# A helical minibinder against a Metanogen output domain

The binder covers a largely helical, hydrophobic surface of the Metanogen output domain-containing protein from a Chloroflexota bacterium. This surface runs from target V9 through W22 and M25 to F37, continues from I45 to M64, and takes in a patch around Y81.

Target sequence: MAELNIPKVELQEAIQLALATWGQMCDASFQALADRFGAEEAIEILRPHLEKVGEPAPIFAEMMGITGNDATTIASLFCLYEQEVLKVEGKVTEASPDRVVKESYQCPFQSLSPGFCQAFTLVAEGMGKAINPEYKITTTKMMTAGDSHCEWIIEKK

Starting binder: MDKALKKIFKEFSELVKALMRIIEKYLEDNIENSDDKDDPTDKFAAFFALHMLKDFEDFLEELAKKD

Modelled complex:
Amino acid sequence: MAELNIPKVELQEAIQLALATWGQMCDASFQALADRFGAEEAIEILRPHLEKVGEPAPIFAEMMGITGNDATTIASLFCLYEQEVLKVEGKVTEASPDRVVKESYQCPFQSLSPGFCQAFTLVAEGMGKAINPEYKITTTKMMTAGDSHCEWIIEKK
Amino acid sequence: MDKALKKIFKEFSELVKALMRIIEKYLEDNIENSDDKDDPTDKFAAFFALHMLKDFEDFLEELAKKD
Repeated sequence: MAELNIPKVELQEAIQLALATWGQMCDASFQALADRFGAEEAIEILRPHLEKVGEPAPIFAEMMGITGNDATTIASLFCLYEQEVLKVEGKVTEASPDRVVKESYQCPFQSLSPGFCQAFTLVAEGMGKAINPEYKITTTKMMTAGDSHCEWIIEKK
Repeated sequence: MDKALKKIFKEFSELVKALMRIIEKYLEDNIENSDDKDDPTDKFAAFFALHMLKDFEDFLEELAKKD
């Protein structure tokens, strides 16, 4: 009988392994799709799945005591996610109920395909939409596109 | 090509199940204890990781069916 020999790990190590595994497997899928259909079509095939990753955002916001439904609410969850899950440093440069601008100084999937880093922003779009569809989330700078840092804008439509 | 992709998906699916089991057990233990003073970011990150892995497993199954 064959079985996997899976070592015991601490929870934080399991979380980081899961994120790395997810990123590598999603990137491999992106590359296979992009080889067949081109990068833009590969992103569109992945879009419903990546946006679906963001669907539980209201549950996560409630769990973390993040209340409300305006731009600052959505941004607070994004900052928590970047800071505590992705280990991304950043700076909020503008904050109001209608608009938040945030700079991010690492791309957690930078070692993967450049197109995949762009596709990962679809997770953020899914998270924001799930909290309040009256707001839009726009990625205005990406390090994988040659910018010095990433930048997100959350604003009312 | 098809066989190689299917073998890779099978091996990753087994790894994903093992990781989900570890994270689920941690979450169950934390929920039963109900101590809000524990670091809530670990719970947040664990739930998010579980959702990401489950969604990806569903995606892999859909992708495998398209062949």

All structures and binding outcomes here are computational predictions, and none are measured in the laboratory. Each variant is built on and compared with the template, the best design so far. Residues belong to the binder unless assigned to the target.

## Contacts along binder helix 2

H51V replaces a histidine that lies against target V53 and P56 and hydrogen-bonds to the backbone of target K52 and V53. The calculation disfavors it. No reliable binding arrangement emerges, perhaps because valine is too short to cover this patch.

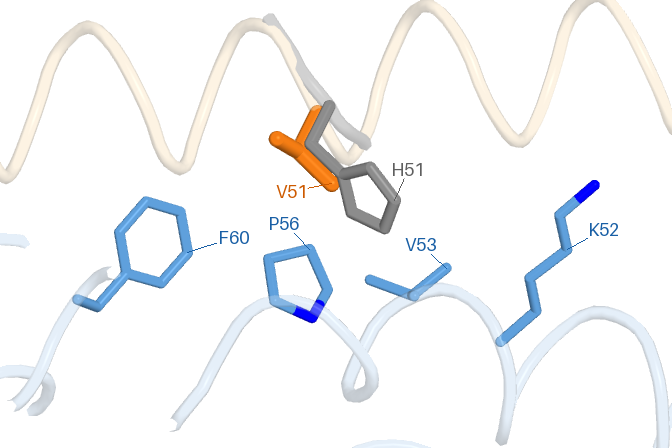
H51V near target K52, V53 and P56, with the old side chain gray, the new one orange and target residues blue. Dashes in these pictures mark polar contacts in a single prediction; the description keeps to bonds found in a majority of the models.

F44D/L63M changes a ring nestled among target F60, M64, L77, L80, Y81 and V85, and a leucine that grazes target L33. The pair is disfavored, and the binder's placement becomes uncertain. A charge in that hydrophobic pocket is the likelier cause, though neither substitution is tested alone.

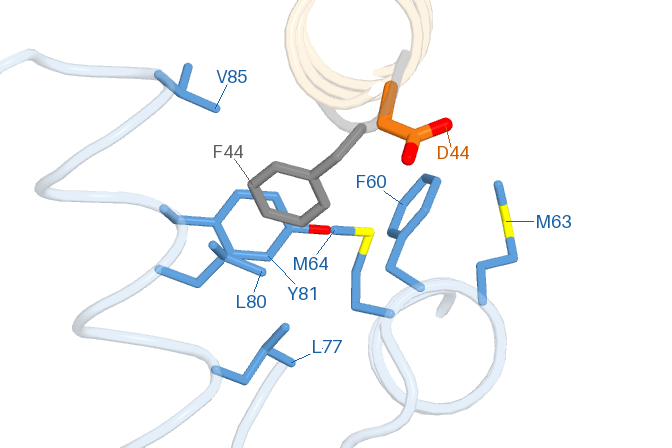
F44D among target F60, M64, L80 and Y81.

F59L alters the side chain resting on target L46 and H49. The calculation shows no real preference. Leucine keeps both contacts, suggesting that an aromatic ring is optional here.

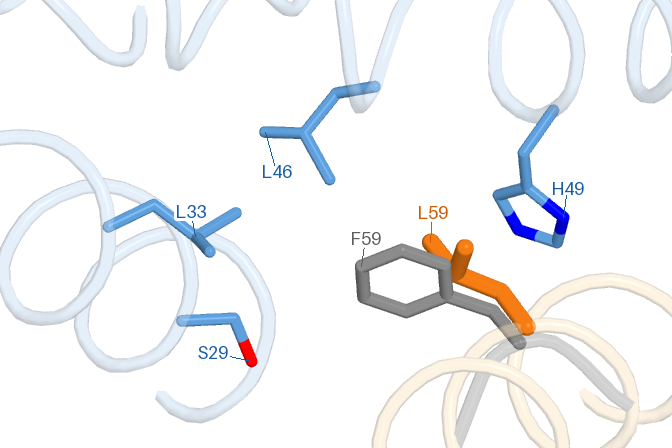
F59L beside target L46 and H49.

P40D replaces a proline that touches target M64. The prediction is essentially unchanged. Aspartate also touches that methionine, and this edge of the interface may be exposed enough to accept a charge.

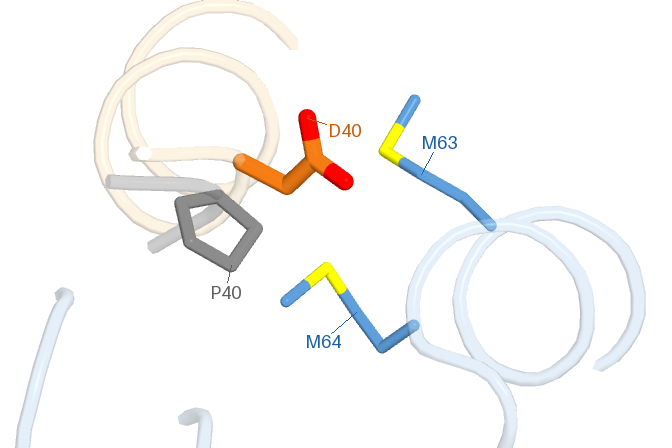
P40D near target M63 and M64.

## The surface around target W22, A32 and Y81

I8M changes a helix 1 residue with no persistent target contact. It is favored by the calculation and becomes the template. Methionine reaches target A32, plausibly through its greater length. L5 and F9 also gain contacts with target R36 and L33, respectively, so the benefit may be spread along the helix.

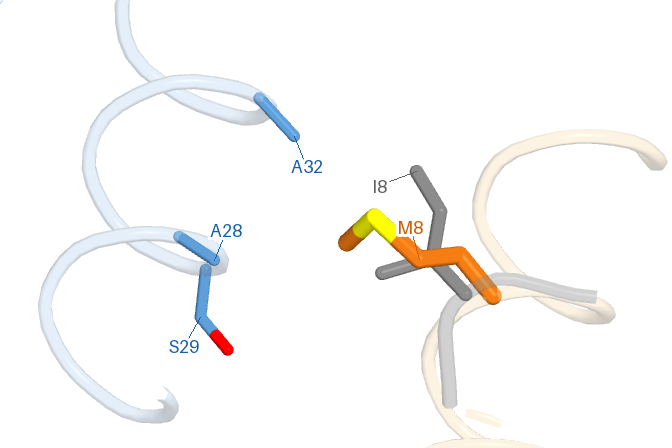
I8M near target A28, S29 and A32, with the old binder laid onto the new pose.

F48M, on helix 2, replaces a ring touching target V53, F60, Y81, V85 and M127. The variant comes out level with the template. Methionine meets target P56 and Y81, and a flexible hydrophobe apparently suffices despite the narrower coverage.

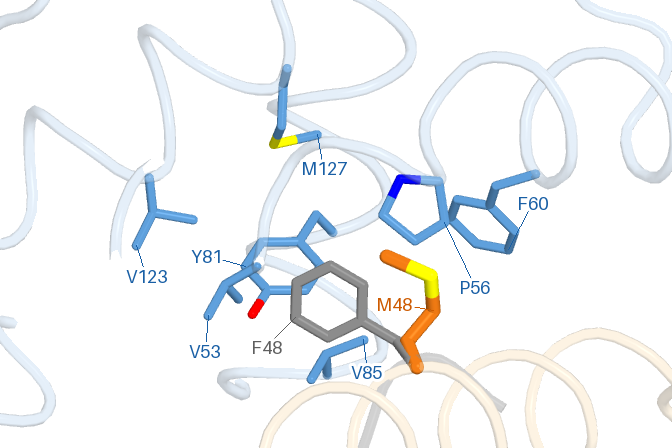
F48M among target V53, P56, F60 and Y81.

L53V shortens a helix 2 residue that sits against target A18 and W22. It is neither favored nor disfavored. Valine only brushes them, though M20 picks up target W22 and may compensate.

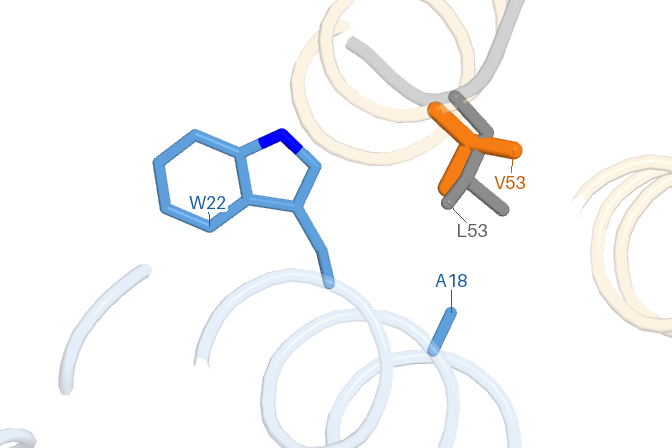
L53V beside target A18 and W22.

M8L/F12Y changes the helix 1 residues touching target A32 and A28, respectively. The calculation disfavors this combination. L8 has no lasting contact, while Y12 lies against target M25 and hydrogen-bonds to its backbone. Losing methionine's reach may outweigh that new bond.

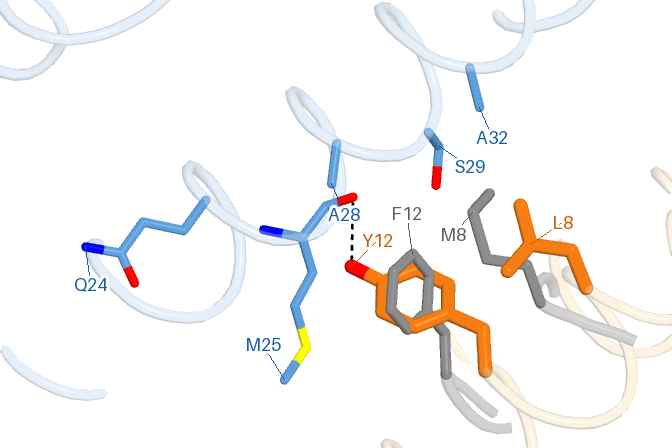
M8L/F12Y near target M25, A28 and A32.

F12Y/P40K pairs the same tyrosine substitution, at the ring touching target A28, with a change to the proline on target M64. This variant is favored and is carried forward. Y12 spans target M25 and A28, and K40 keeps the contact with target M64. Neither earns sole credit, but the result points to M8L as the preceding variant's liability.

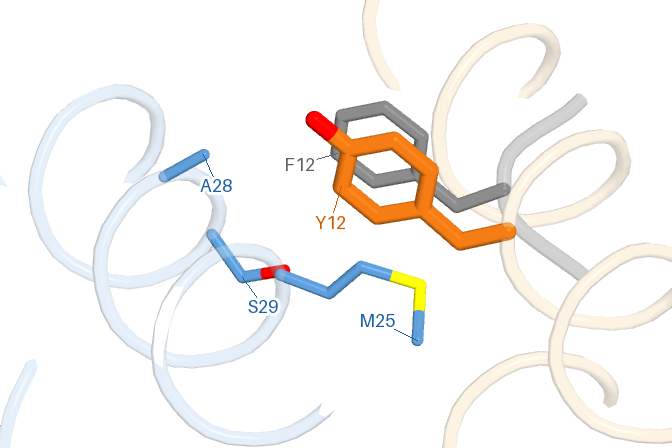
F12Y beside target M25, A28 and S29.

## The target's F60 pocket and H49 patch

F44L/L60N alters the ring in the pocket around target F60 and Y81, along with a leucine that skims target S29. It is strongly disfavored. L44 stays in the pocket but loses target L77, E84 and V85, and N60 makes no stable contact. An underfilled pocket is plausible, although the polar asparagine could share the blame.

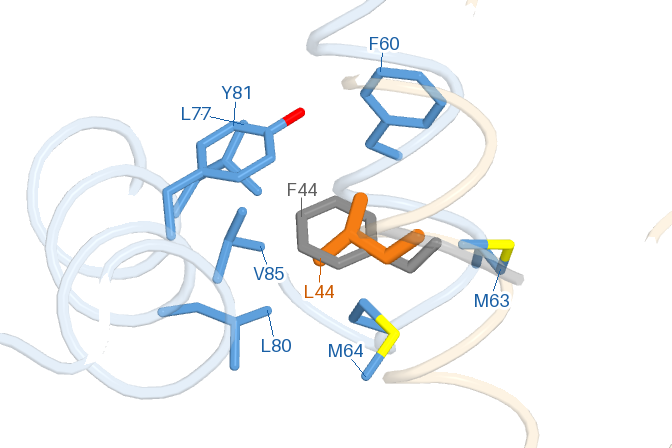
F44L among target F60, M64, Y81 and V85.

F59G removes a side chain touching target I45, L46 and H49. The calculation disfavors it heavily. Glycine retains only a faint contact with target H49. Since leucine is tolerated, the likely costs are lost hydrophobic bulk and a less stable helix.

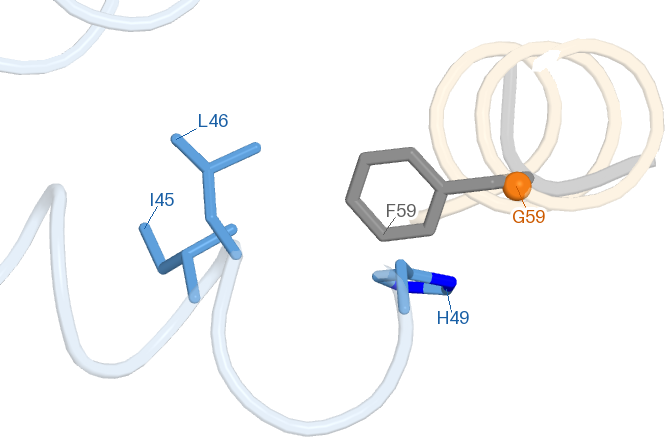
F59G near target I45, L46 and H49.

F44Y adds a hydroxyl to the ring held between target F60, Y81 and their neighbors. The calculation is indifferent. Tyrosine preserves nearly all the packing, including that with target E84 and V85, consistent with a pocket suited to a large ring.

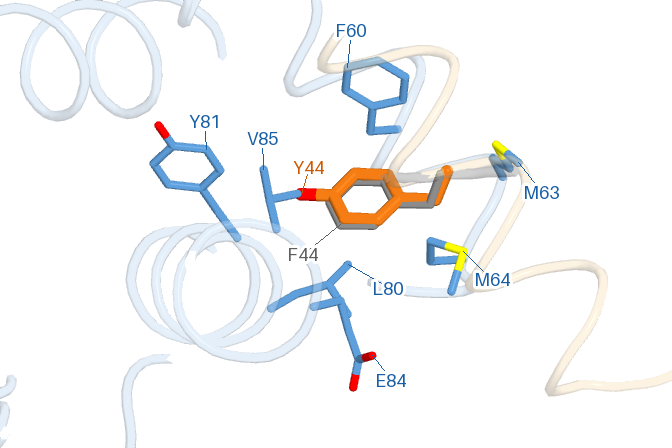
F44Y among target F60, Y81, E84 and V85.

K3E/H51F changes a helix 1 lysine with no regular target contact and the histidine bonded to the backbone of target K52 and V53. The pair makes little predicted difference. E3 stays clear of the target, while F51 covers target K52, V53 and P56 without hydrogen bonds. Given the valine result, ring packing seems to matter more than those bonds.

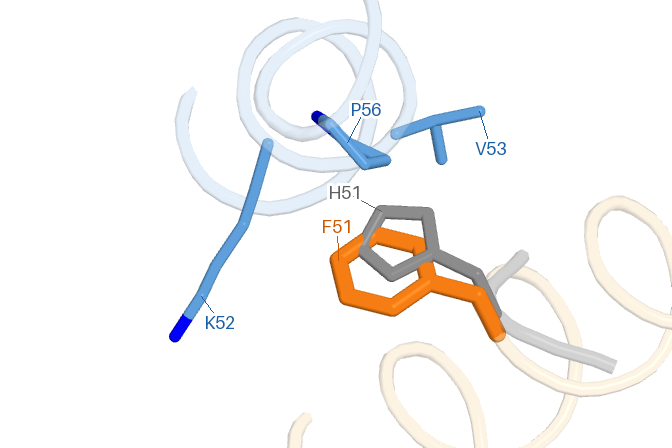
H51F against target K52, V53 and P56.

## The target helix from L11 to L33 and its neighbors

F9I replaces a helix 1 ring lying on target S29 and L33. It is disfavored by a wide margin. Isoleucine holds neither contact, and M1 also loses target L33. The shorter, branched side chain probably cannot bridge the gap.

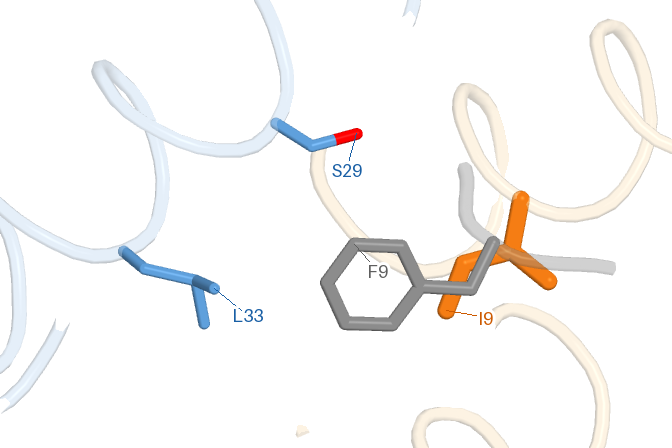
F9I near target S29 and L33.

F56E changes a helix 2 ring that contacts target W22, M25, C26 and H49. The calculation strongly disfavors it. Glutamate remains in the site and hydrogen-bonds to target H49 and the backbone of target C26, but these bonds probably cannot repay the cost of burying a charge.

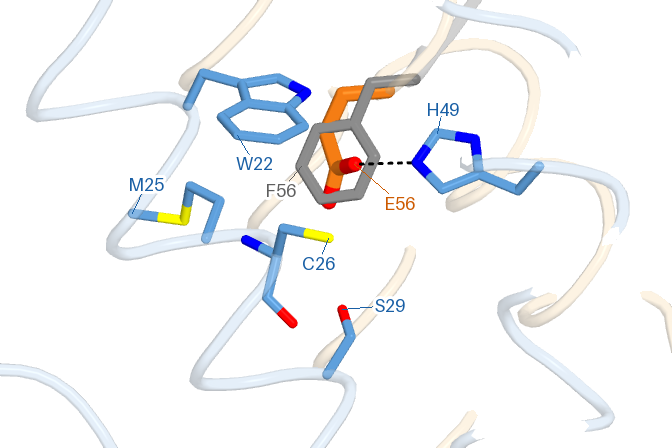
F56E among target W22, M25, C26 and H49.

Y26K/F47Y/H51F alters three aromatic residues. Y26 touches target V9, L11 and A14 and bonds to the target V9 backbone, F47 rests on target F60 and M63, and H51 bonds to the backbone of target K52 and V53. The calculation favors the set, making it the template. K26 keeps the backbone bond and target L11, Y47 keeps its partners, and F51 packs without hydrogen bonds. L15, L19 and I23 gain contacts with target T21, L17 and A14, respectively. Helix 1 may therefore sit more snugly, but no single substitution can be credited.

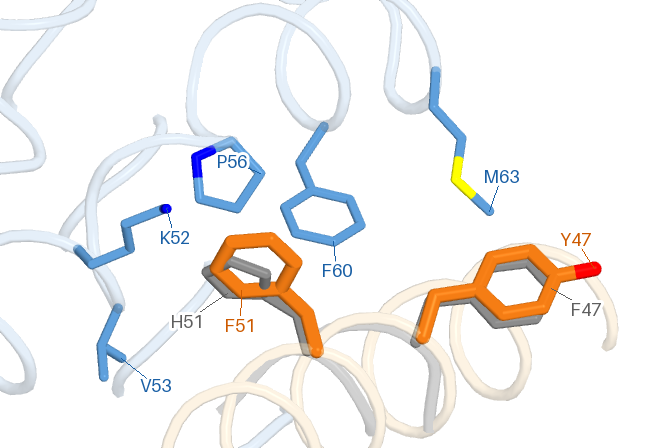
F47Y and H51F near target K52, V53, P56, F60 and M63.

I23F/A49M/F59G changes an isoleucine on target A14 and I15, an alanine that grazes target I15, and the ring on target L46 and H49. The variant is disfavored. F23 retains its partners and M49 reaches target A18, L19 and W22, but G59 hardly meets the target. The glycine, costly on its own, probably outweighs any added packing.

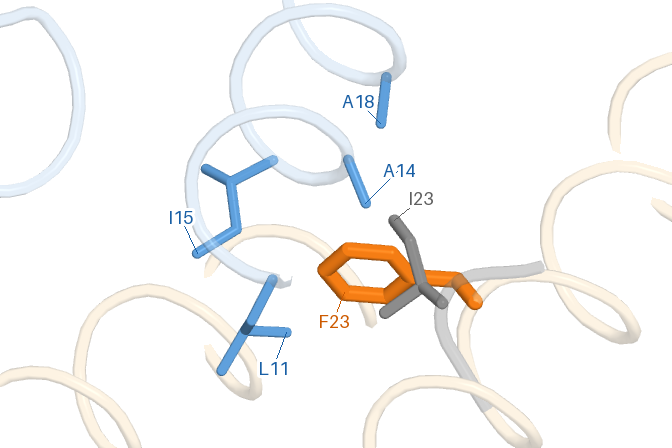
I23F beside target L11, A14, I15 and A18.

## What the target wants from a binder

The best design carries I8M/F12Y/Y26K/P40K/F47Y/H51F. The calculation favors it strongly over the start and predicts its interface with confidence.

Final binder: MDKALKKMFKEYSELVKALMRIIEKKLEDNIENSDDKDDKTDKFAAYFALFMLKDFEDFLEELAKKD

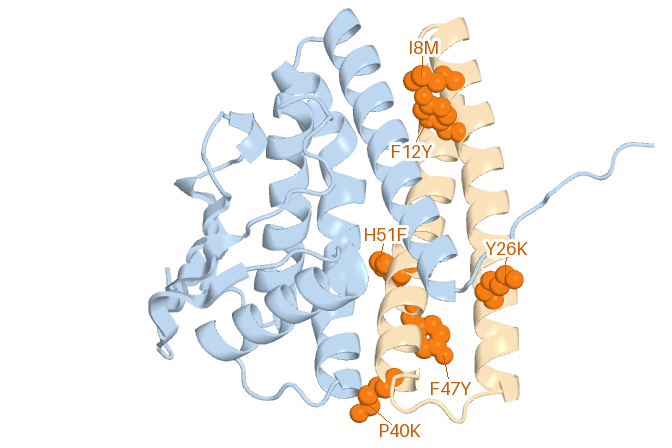
The whole final complex, with the target pale blue, the binder pale orange and side chains that differ from the start as orange spheres.

The predictions favor large hydrophobic side chains at the main contact points: F9 against target S29 and L33, F56 against target W22 and M25, and phenylalanine or tyrosine at 44 in the target's F60 and Y81 pocket. Position 59 needs hydrophobic bulk against target L46 and H49, with leucine serving as well as phenylalanine. Position 51 appears to want a ring over target V53 and P56.

Methionine is favored at 8, although its contact with target A32 does not persist in the final model. Y12, K26, K40 and Y47 are supported only in combinations. Positions 48 and 53 accept other hydrophobes, and 40 tolerates either charge.

The predictions argue against isoleucine at 9, valine at 51, glycine at 59 and glutamate at 56, even when that glutamate adds hydrogen bonds. Leucine and aspartate at 44 also look best avoided, though each is seen only alongside another substitution.